# Stepwise redesign of a minibinder for an antibiotic acetyltransferase

The target is an antibiotic acetyltransferase from Bacillota.

Target sequence: MLKIGNFCSIADKVTFMLGLDHPTNLISTYPFKNYFFNGISAISKGDIVLDDDVWIGYNVTILSGVHIGQGAIVAAGAVVTKDVPPYAIIGGVPDKIIKYRFSPNVIEQLLQLDYSQLTDKLIHDHKNELSMQIDHMSPQEIENLFSWFPKKKVDHHSVNRNR

Starting binder sequence: MRVKFPYRDGTLTFVFAGGIVAEISFEFRDGRVRMTLVVVDLASGRSEPERRVVSSDPSEALEIMLEEMEEAVEELRR

Folding the sequences together gives this model.
């Protein structure tokens, strides 16, 4: 099935392939079960999952079992054949990572954000911060400017909110 | 979930195992989105009745349509 996170943008003509794979490790990929054995040869590699803050471009095809990480961007026309790391920009057929939106340290910080708790009031109250370019900020600068942004739960690292 | 569709109109296509295809089309008009779900089993030619939702909240509309799609696919597989 398809699961879509919060604050995703999905362009026109996007196709979600939730089945129709054939096993590649049999002697033939022909669907003998369908036509000769009264069965179904097609398989699904599982759900498609879009995490929060994902942007899917025009005319993208996403194969079954693909997980698209938080903050990723899929360029128009891409065919997504494998999982997409968080904050990666990918494109092409088959997909390749073009680049990452931010440095690894910034990405690690942004992964703590919990978009599911981002309310309309928080958005309106913090429009200035939400409009800032952050690609050159340190994790500490991001933490200072976005302390108001809800964070994901920390299991055994209930490590403080200093100040 | 909160989802944005950058175009005023569009379609999303879903292809399921066994040759079942679903299409969700959407159209924005008068501050509302109309979504229409069509689900067809291409092998048999069977289809489910068309399903629709009209909402001022595109995210709510999509959630409803995805749930309706899952139900329709299950019905076609019976």
């Amino acid at each position: 099935m398809l699961k879509i996170g919060n604050f995703c943008s999905i362009a026109d003509k996007v196709t979600f392939m939730l089945g129709l794979d054939h096993p590649t490790n049999l002697i033939s990929t022909y669907p003998f079960k369908n036509y000769f054995f009264n069965g179904i040869s097609a398989i699904s590699k599982g759900d498609i999952v879009l995490d929060d803050d994902v942007w899917i471009g025009y005319n993208v095809t996403i194969l079954s079992g693909v997980h698209i990480g938080q903050g990723a961007i899929v360029a128009a026309g891409a065919v997504v054949t494998k999982d997409v790391p968080p904050y990666a920009i990918i494109g092409g057929v088959p997909d390749k990572i073009i680049k990452y939106r931010f440095s690894p340290n910034v990405i690690e910080q942004l992964l703590q954000l919990d978009y599911s708790q981002l309310t309309d009031k928080l958005i309106h109250d913090h429009k200035n911060e939400l409009s800032m370019q952050i690609d050159h900020m340190s994790p500490q600068e991001i933490e200072n400017l976005f302390s108001w942004f809800p964070k994901k739960k920390v299991d055994h690292h209930s490590v403080n909110r200093n100040r | 979930m909160r989802v944005k569709f950058p175009y005023r109109d569009g379609t999303l296509t879903f292809v399921f195992a066994g040759g079942i295809v679903a299409e969700i089309s959407f159209e924005f008009r008068d501050g509302r989105v109309r979504m229409t779900l069509v689900v067809v089993d291409l092998a048999s030619g069977r289809s489910e009745p068309e399903r629709r939702v009209v909402s001022s909240d595109p995210s709510e509309a999509l959630e409803i349509m995805l749930e309706e799609m899952e139900e329709a696919v299950e019905e076609l597989r019976r």

All structures and binding effects described here are predicted by computation, not measured in experiments.

## 1. G18A

The first replacement, G18A, adds a methyl group to a binder loop residue that grazes target A42. It is predicted to be harmless but no help, so the starting design remains the current lead. The alanine brushes target I40 instead, and exchanging one marginal contact for another probably matters little.

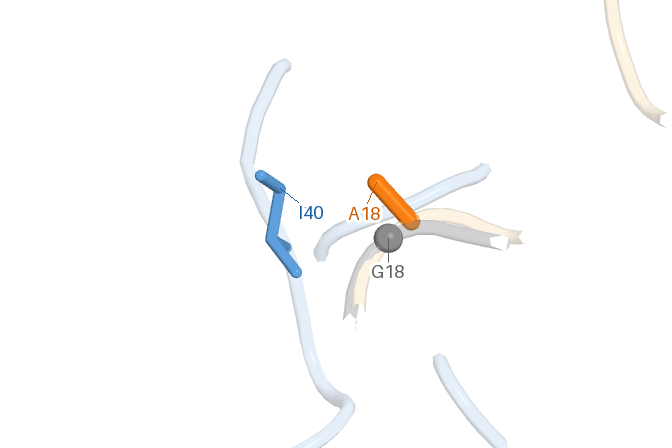
Binder G18A near target I40, with the old side chain in gray, the new one in orange and the target in blue. Dashes in these pictures mark polar contacts in a single prediction; a bond that most other predictions lack is treated as absent in the text.

## 2. P6E, D9V and E70K

This step combines P6E, D9V and E70K. In the binder, loop residue P6 rests on target A11, D9 in the second strand skims target D12, and helix residue E70 lies against target M1.

Predicted binding is about the same, and the replacements are dropped. Binder E6 pairs its backbone with target I10, contacts I10 and A11, and hydrogen-bonds to W55. The valine and lysine keep their predecessors' contacts, while binder A17 settles against target G19. Extra contacts evidently do not guarantee a better prediction.

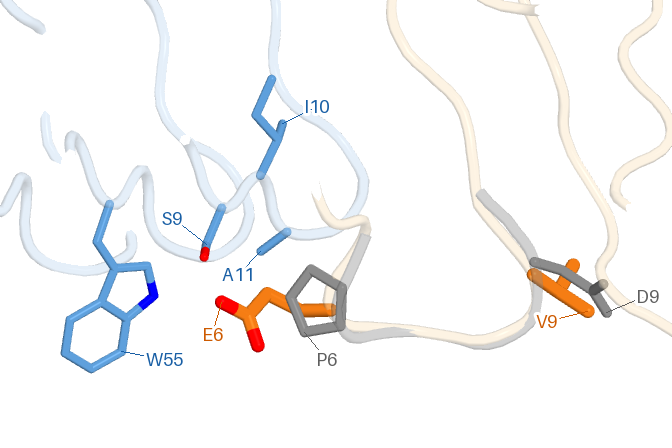
Binder P6E and D9V, shown with target S9, I10, A11 and W55.

## 3. K4Y

K4Y alters the binder's first strand, where the lysine forms backbone hydrogen bonds with target C8 and I10. The modelled interface improves, and this design becomes the current lead. The tyrosine preserves the backbone pairing and also lies against target S9. Its broad ring probably covers the neighbouring strand better than a flexible lysine, and tyrosine generally suits β-strands.

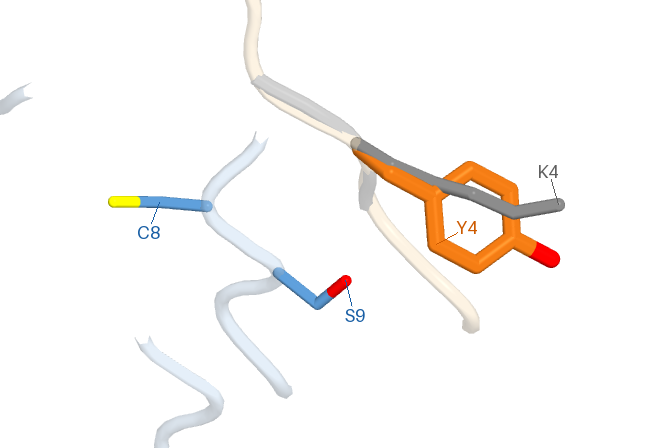
Binder K4Y beside target C8 and S9.

## 4. L12R

L12R introduces a charge into the binder's second strand, at a leucine in faint contact with target I10, A11 and V14. The replacement is expected to hurt binding and is discarded. The arginine leans on target I10 and hydrogen-bonds to the backbones of I10 and A11, but binder Y7 loses its contact with target D12. The new bonds may not repay the cost of placing a charge among nonpolar residues.

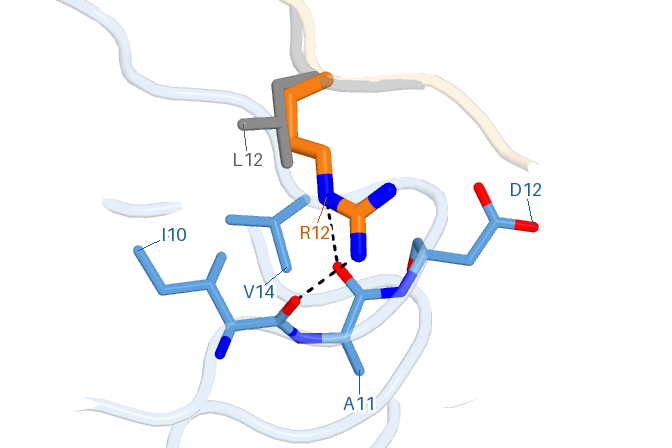
Binder L12R with target I10, A11, D12 and V14.

## 5. Y7D

Y7D removes a binder loop ring that touches target A11, D12 and Y58. Modelled binding hardly shifts, so the current lead keeps its tyrosine. The aspartate contacts only target D12, hydrogen-bonding to its backbone. That bond may offset the lost aromatic packing.

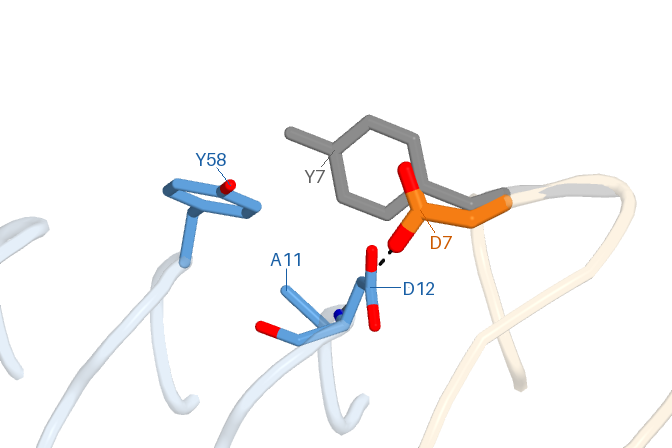
Binder Y7D alongside target A11, D12 and Y58.

## 6. F26W

F26W enlarges a residue in the binder's third strand that has no consistent target contact. It is predicted to boost binding and joins K4Y in the current lead. The tryptophan reaches target D12, and binder L12 now sits against target F16. The larger ring plausibly fills space between the proteins and tightens the nearby hydrophobic packing.

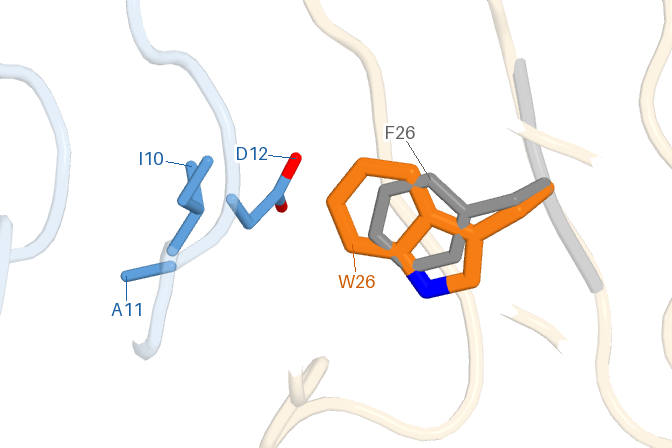
Binder F26W with target I10, A11 and D12.

## 7. S55T

S55T lies in the binder's fifth strand, where the serine makes no lasting contact with the target. The expected effect is negligible, and the replacement is not retained. Threonine also fails to engage the target, which probably explains the indifference.

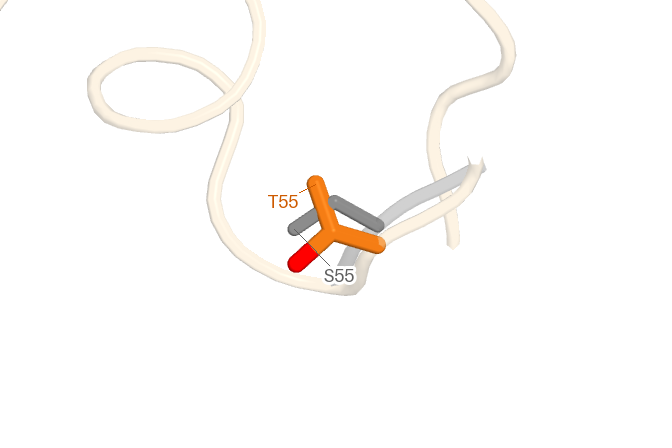
Binder S55T, with no target residue near enough to draw.

## 8. Y7D, D9A and D41N

Y7D returns, accompanied by D9A and D41N. Binder Y7 contacts target A11, D12 and Y58, binder D9 grazes target D12, and binder D41, in the fourth strand, has no stable partner on the target.

The result is a better predicted binder, and all three replacements enter the current lead. Binder D7 again touches target D12 and bonds to its backbone, while the alanine and asparagine gain no contacts. Removing a negative charge near target D12 through D9A could help. However, Y7D alone is neutral on a lead lacking F26W, and the other two are not isolated, so none can take the credit.

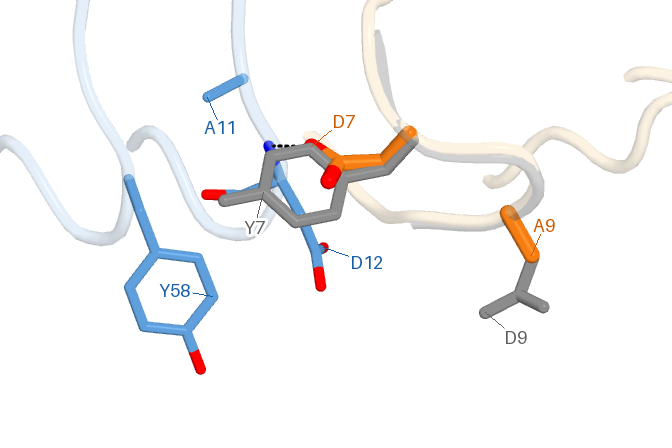
Binder Y7D and D9A near target A11, D12 and Y58.

## 9. D7E

D7E lengthens the binder aspartate that contacts target D12 and bonds to its backbone. This is predicted to be harmless, without any gain, and the aspartate stays. Glutamate keeps both interactions and reaches target A11, while binder P6 loses contact with target I10. These small changes may cancel.

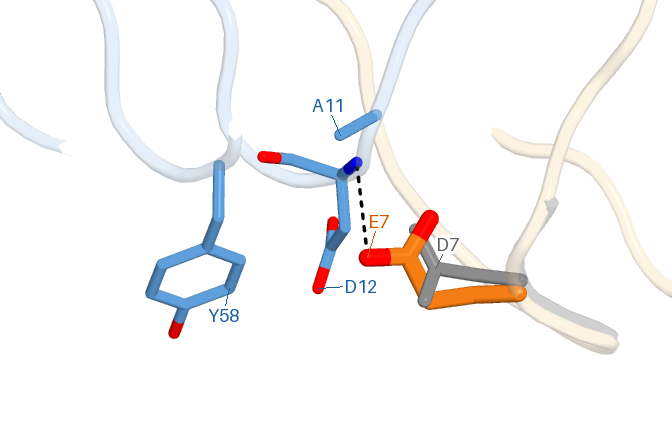
Binder D7E with target A11, D12 and Y58.

## 10. R2E, P6N and L12M

R2E, P6N and L12M are made together. In the first strand, binder R2 pairs with the backbone of target F7 and C8, rests on F7 and forms a salt bridge with D120. Binder P6 contacts target I10 and A11, and binder L12 contacts target F16.

The modelled interface deteriorates sharply, and the current lead stands. The glutamate retains the arginine's contacts except for the salt bridge. The asparagine and methionine keep the old contacts, adding backbone pairing and packing, respectively, with target I10. Charge reversal near target D120 is the likeliest cause, since it turns attraction into potential repulsion, although the other replacements may contribute.

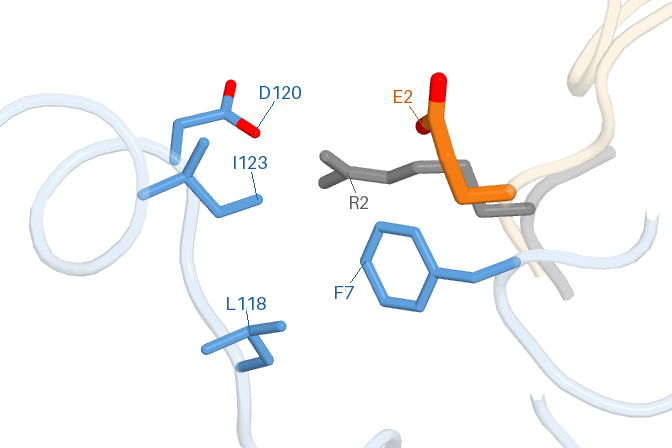
Binder R2E among target F7, L118, D120 and I123.

## 11. M1I, R2H and Y4S

M1I, R2H and Y4S reshape the binder's N-terminus. Binder M1 lies on target I4, binder R2 engages target F7, C8 and D120, and binder Y4 covers target S9 while pairing with C8 and I10.

Together they are predicted to diminish binding, and none is kept. Backbone pairing survives and the serine still touches target S9, but the histidine makes no salt bridge and the isoleucine only skims target I4, G5 and N6. Binder P6 loses target I10 and A11, while binder F5 gains target I10. The missing salt bridge, absent tyrosine ring and looser terminus could each play a part.

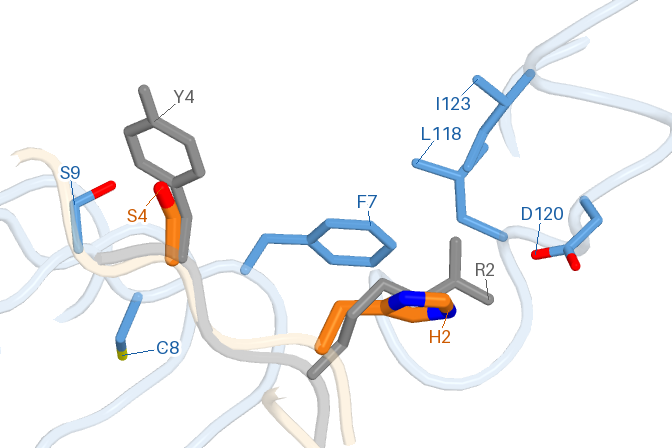
Binder R2H and Y4S with target F7, C8, S9, L118, D120 and I123.

## 12. F5L, P6S and L12R

This step pairs the loop replacements F5L and P6S with L12R. Binder F5 brushes target I10, binder P6 rests on target I10 and A11, and binder L12 meets target F16.

This is a far poorer predicted binder and is set aside. It cannot be placed reliably on the target, so its contacts cannot be interpreted. Arginine is probably again ill suited to its nonpolar surroundings, as in step 4, and losing the proline and phenylalanine may also loosen the loop.

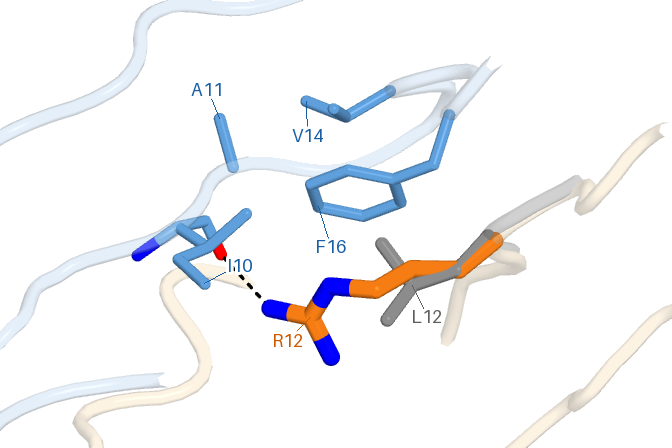
Binder L12R with target I10, A11, V14 and F16.

## 13. D7T

D7T removes the charge from the binder loop residue that touches target D12 and bonds to its backbone. Computed binding is essentially unchanged, as is the current lead. Threonine has only slight contact with target D12, and binder P6 slips off target I10. The hydrogen bond therefore seems dispensable.

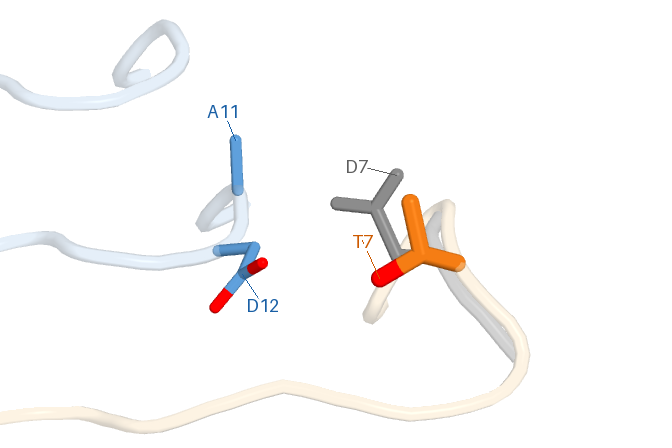
Binder D7T beside target A11 and D12.

## 14. A17S

A17S adds a hydroxyl to a binder loop residue on the fringe of target G19, L20 and A42. It is expected neither to help nor to hurt, and is not adopted. The serine sits more firmly against target A42, but this contact is probably too small to matter.

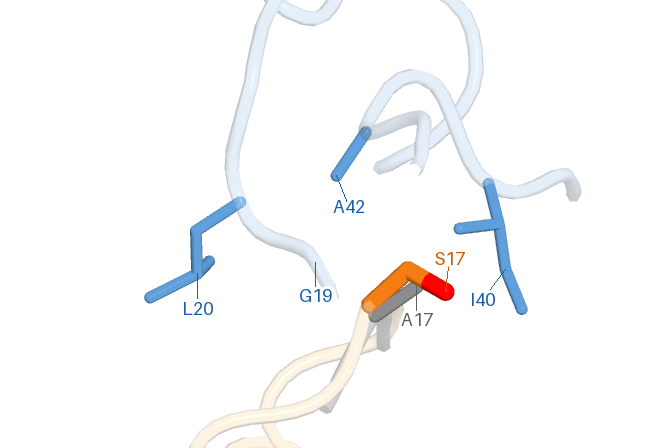
Binder A17S near target G19, L20, I40 and A42.

## 15. A9S

A9S changes the binder's second-strand alanine, which lightly touches target D12. The modelled interface holds level, and the current lead keeps alanine. Serine makes the same faint contact, suggesting that either small, uncharged residue fits here.

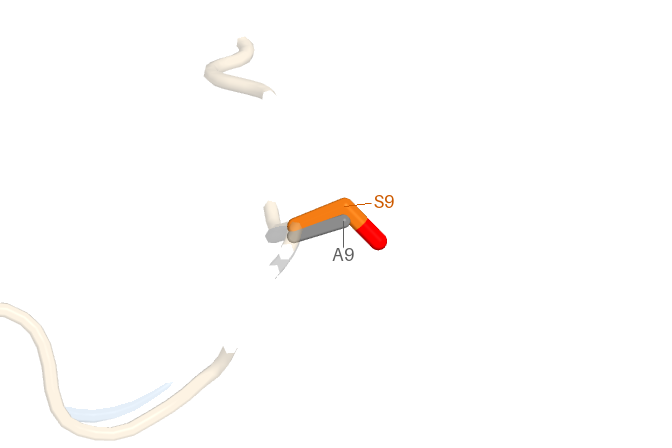
Binder A9S, with no target residue close enough to show.

## The resulting design and what the target favors

The best design carries K4Y, Y7D, D9A, F26W and D41N, and is a far better predicted binder than the starting design.

Final binder sequence: MRVYFPDRAGTLTFVFAGGIVAEISWEFRDGRVRMTLVVVNLASGRSEPERRVVSSDPSEALEIMLEEMEEAVEELRR

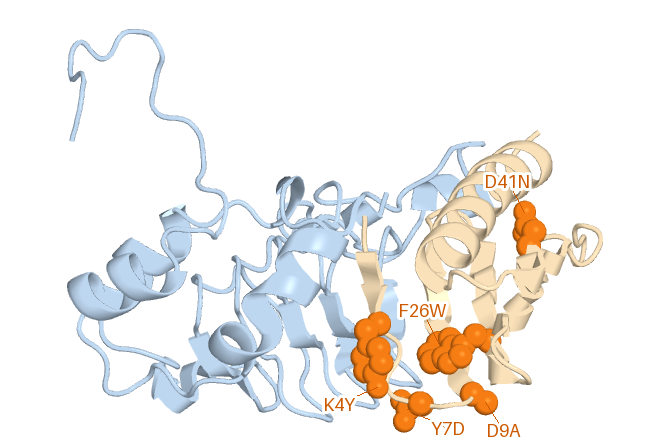
The final complex, with the target in pale blue, the binder in pale orange and side chains that differ from the start as orange spheres.

The predictions favor an interface built on backbone pairing by two binder strands. Binder R2 and Y4 pair with target F7, C8 and I10, while binder T11, T13 and V15 pair along the target from K13 to G19. Nonpolar packing surrounds these bonds: binder M1 and V3 meet target I4 and I10, respectively, and binder F14, V15 and F16 cover target M1, L2, F16, M17, L18 and L20. Apart from binder M1, these packing residues are never varied, so their value is inferred from structure alone.

The clearest predicted gains come from large aromatics, with tyrosine at binder position 4 and tryptophan at 26. Position 12 appears to need a hydrophobic residue such as leucine. Position 2 seems best served by an arginine that reaches target D120, although that evidence comes from combined replacements. Y7D, D9A and D41N are favored as a group, with position 7 itself tolerating varied side chains. The small replacements tried at binder positions 17, 18 and 55 offer no predicted gain.

The predictions argue against arginine at binder position 12 and, less directly, against giving up the salt bridge to target D120 or replacing several N-terminal contact residues at once.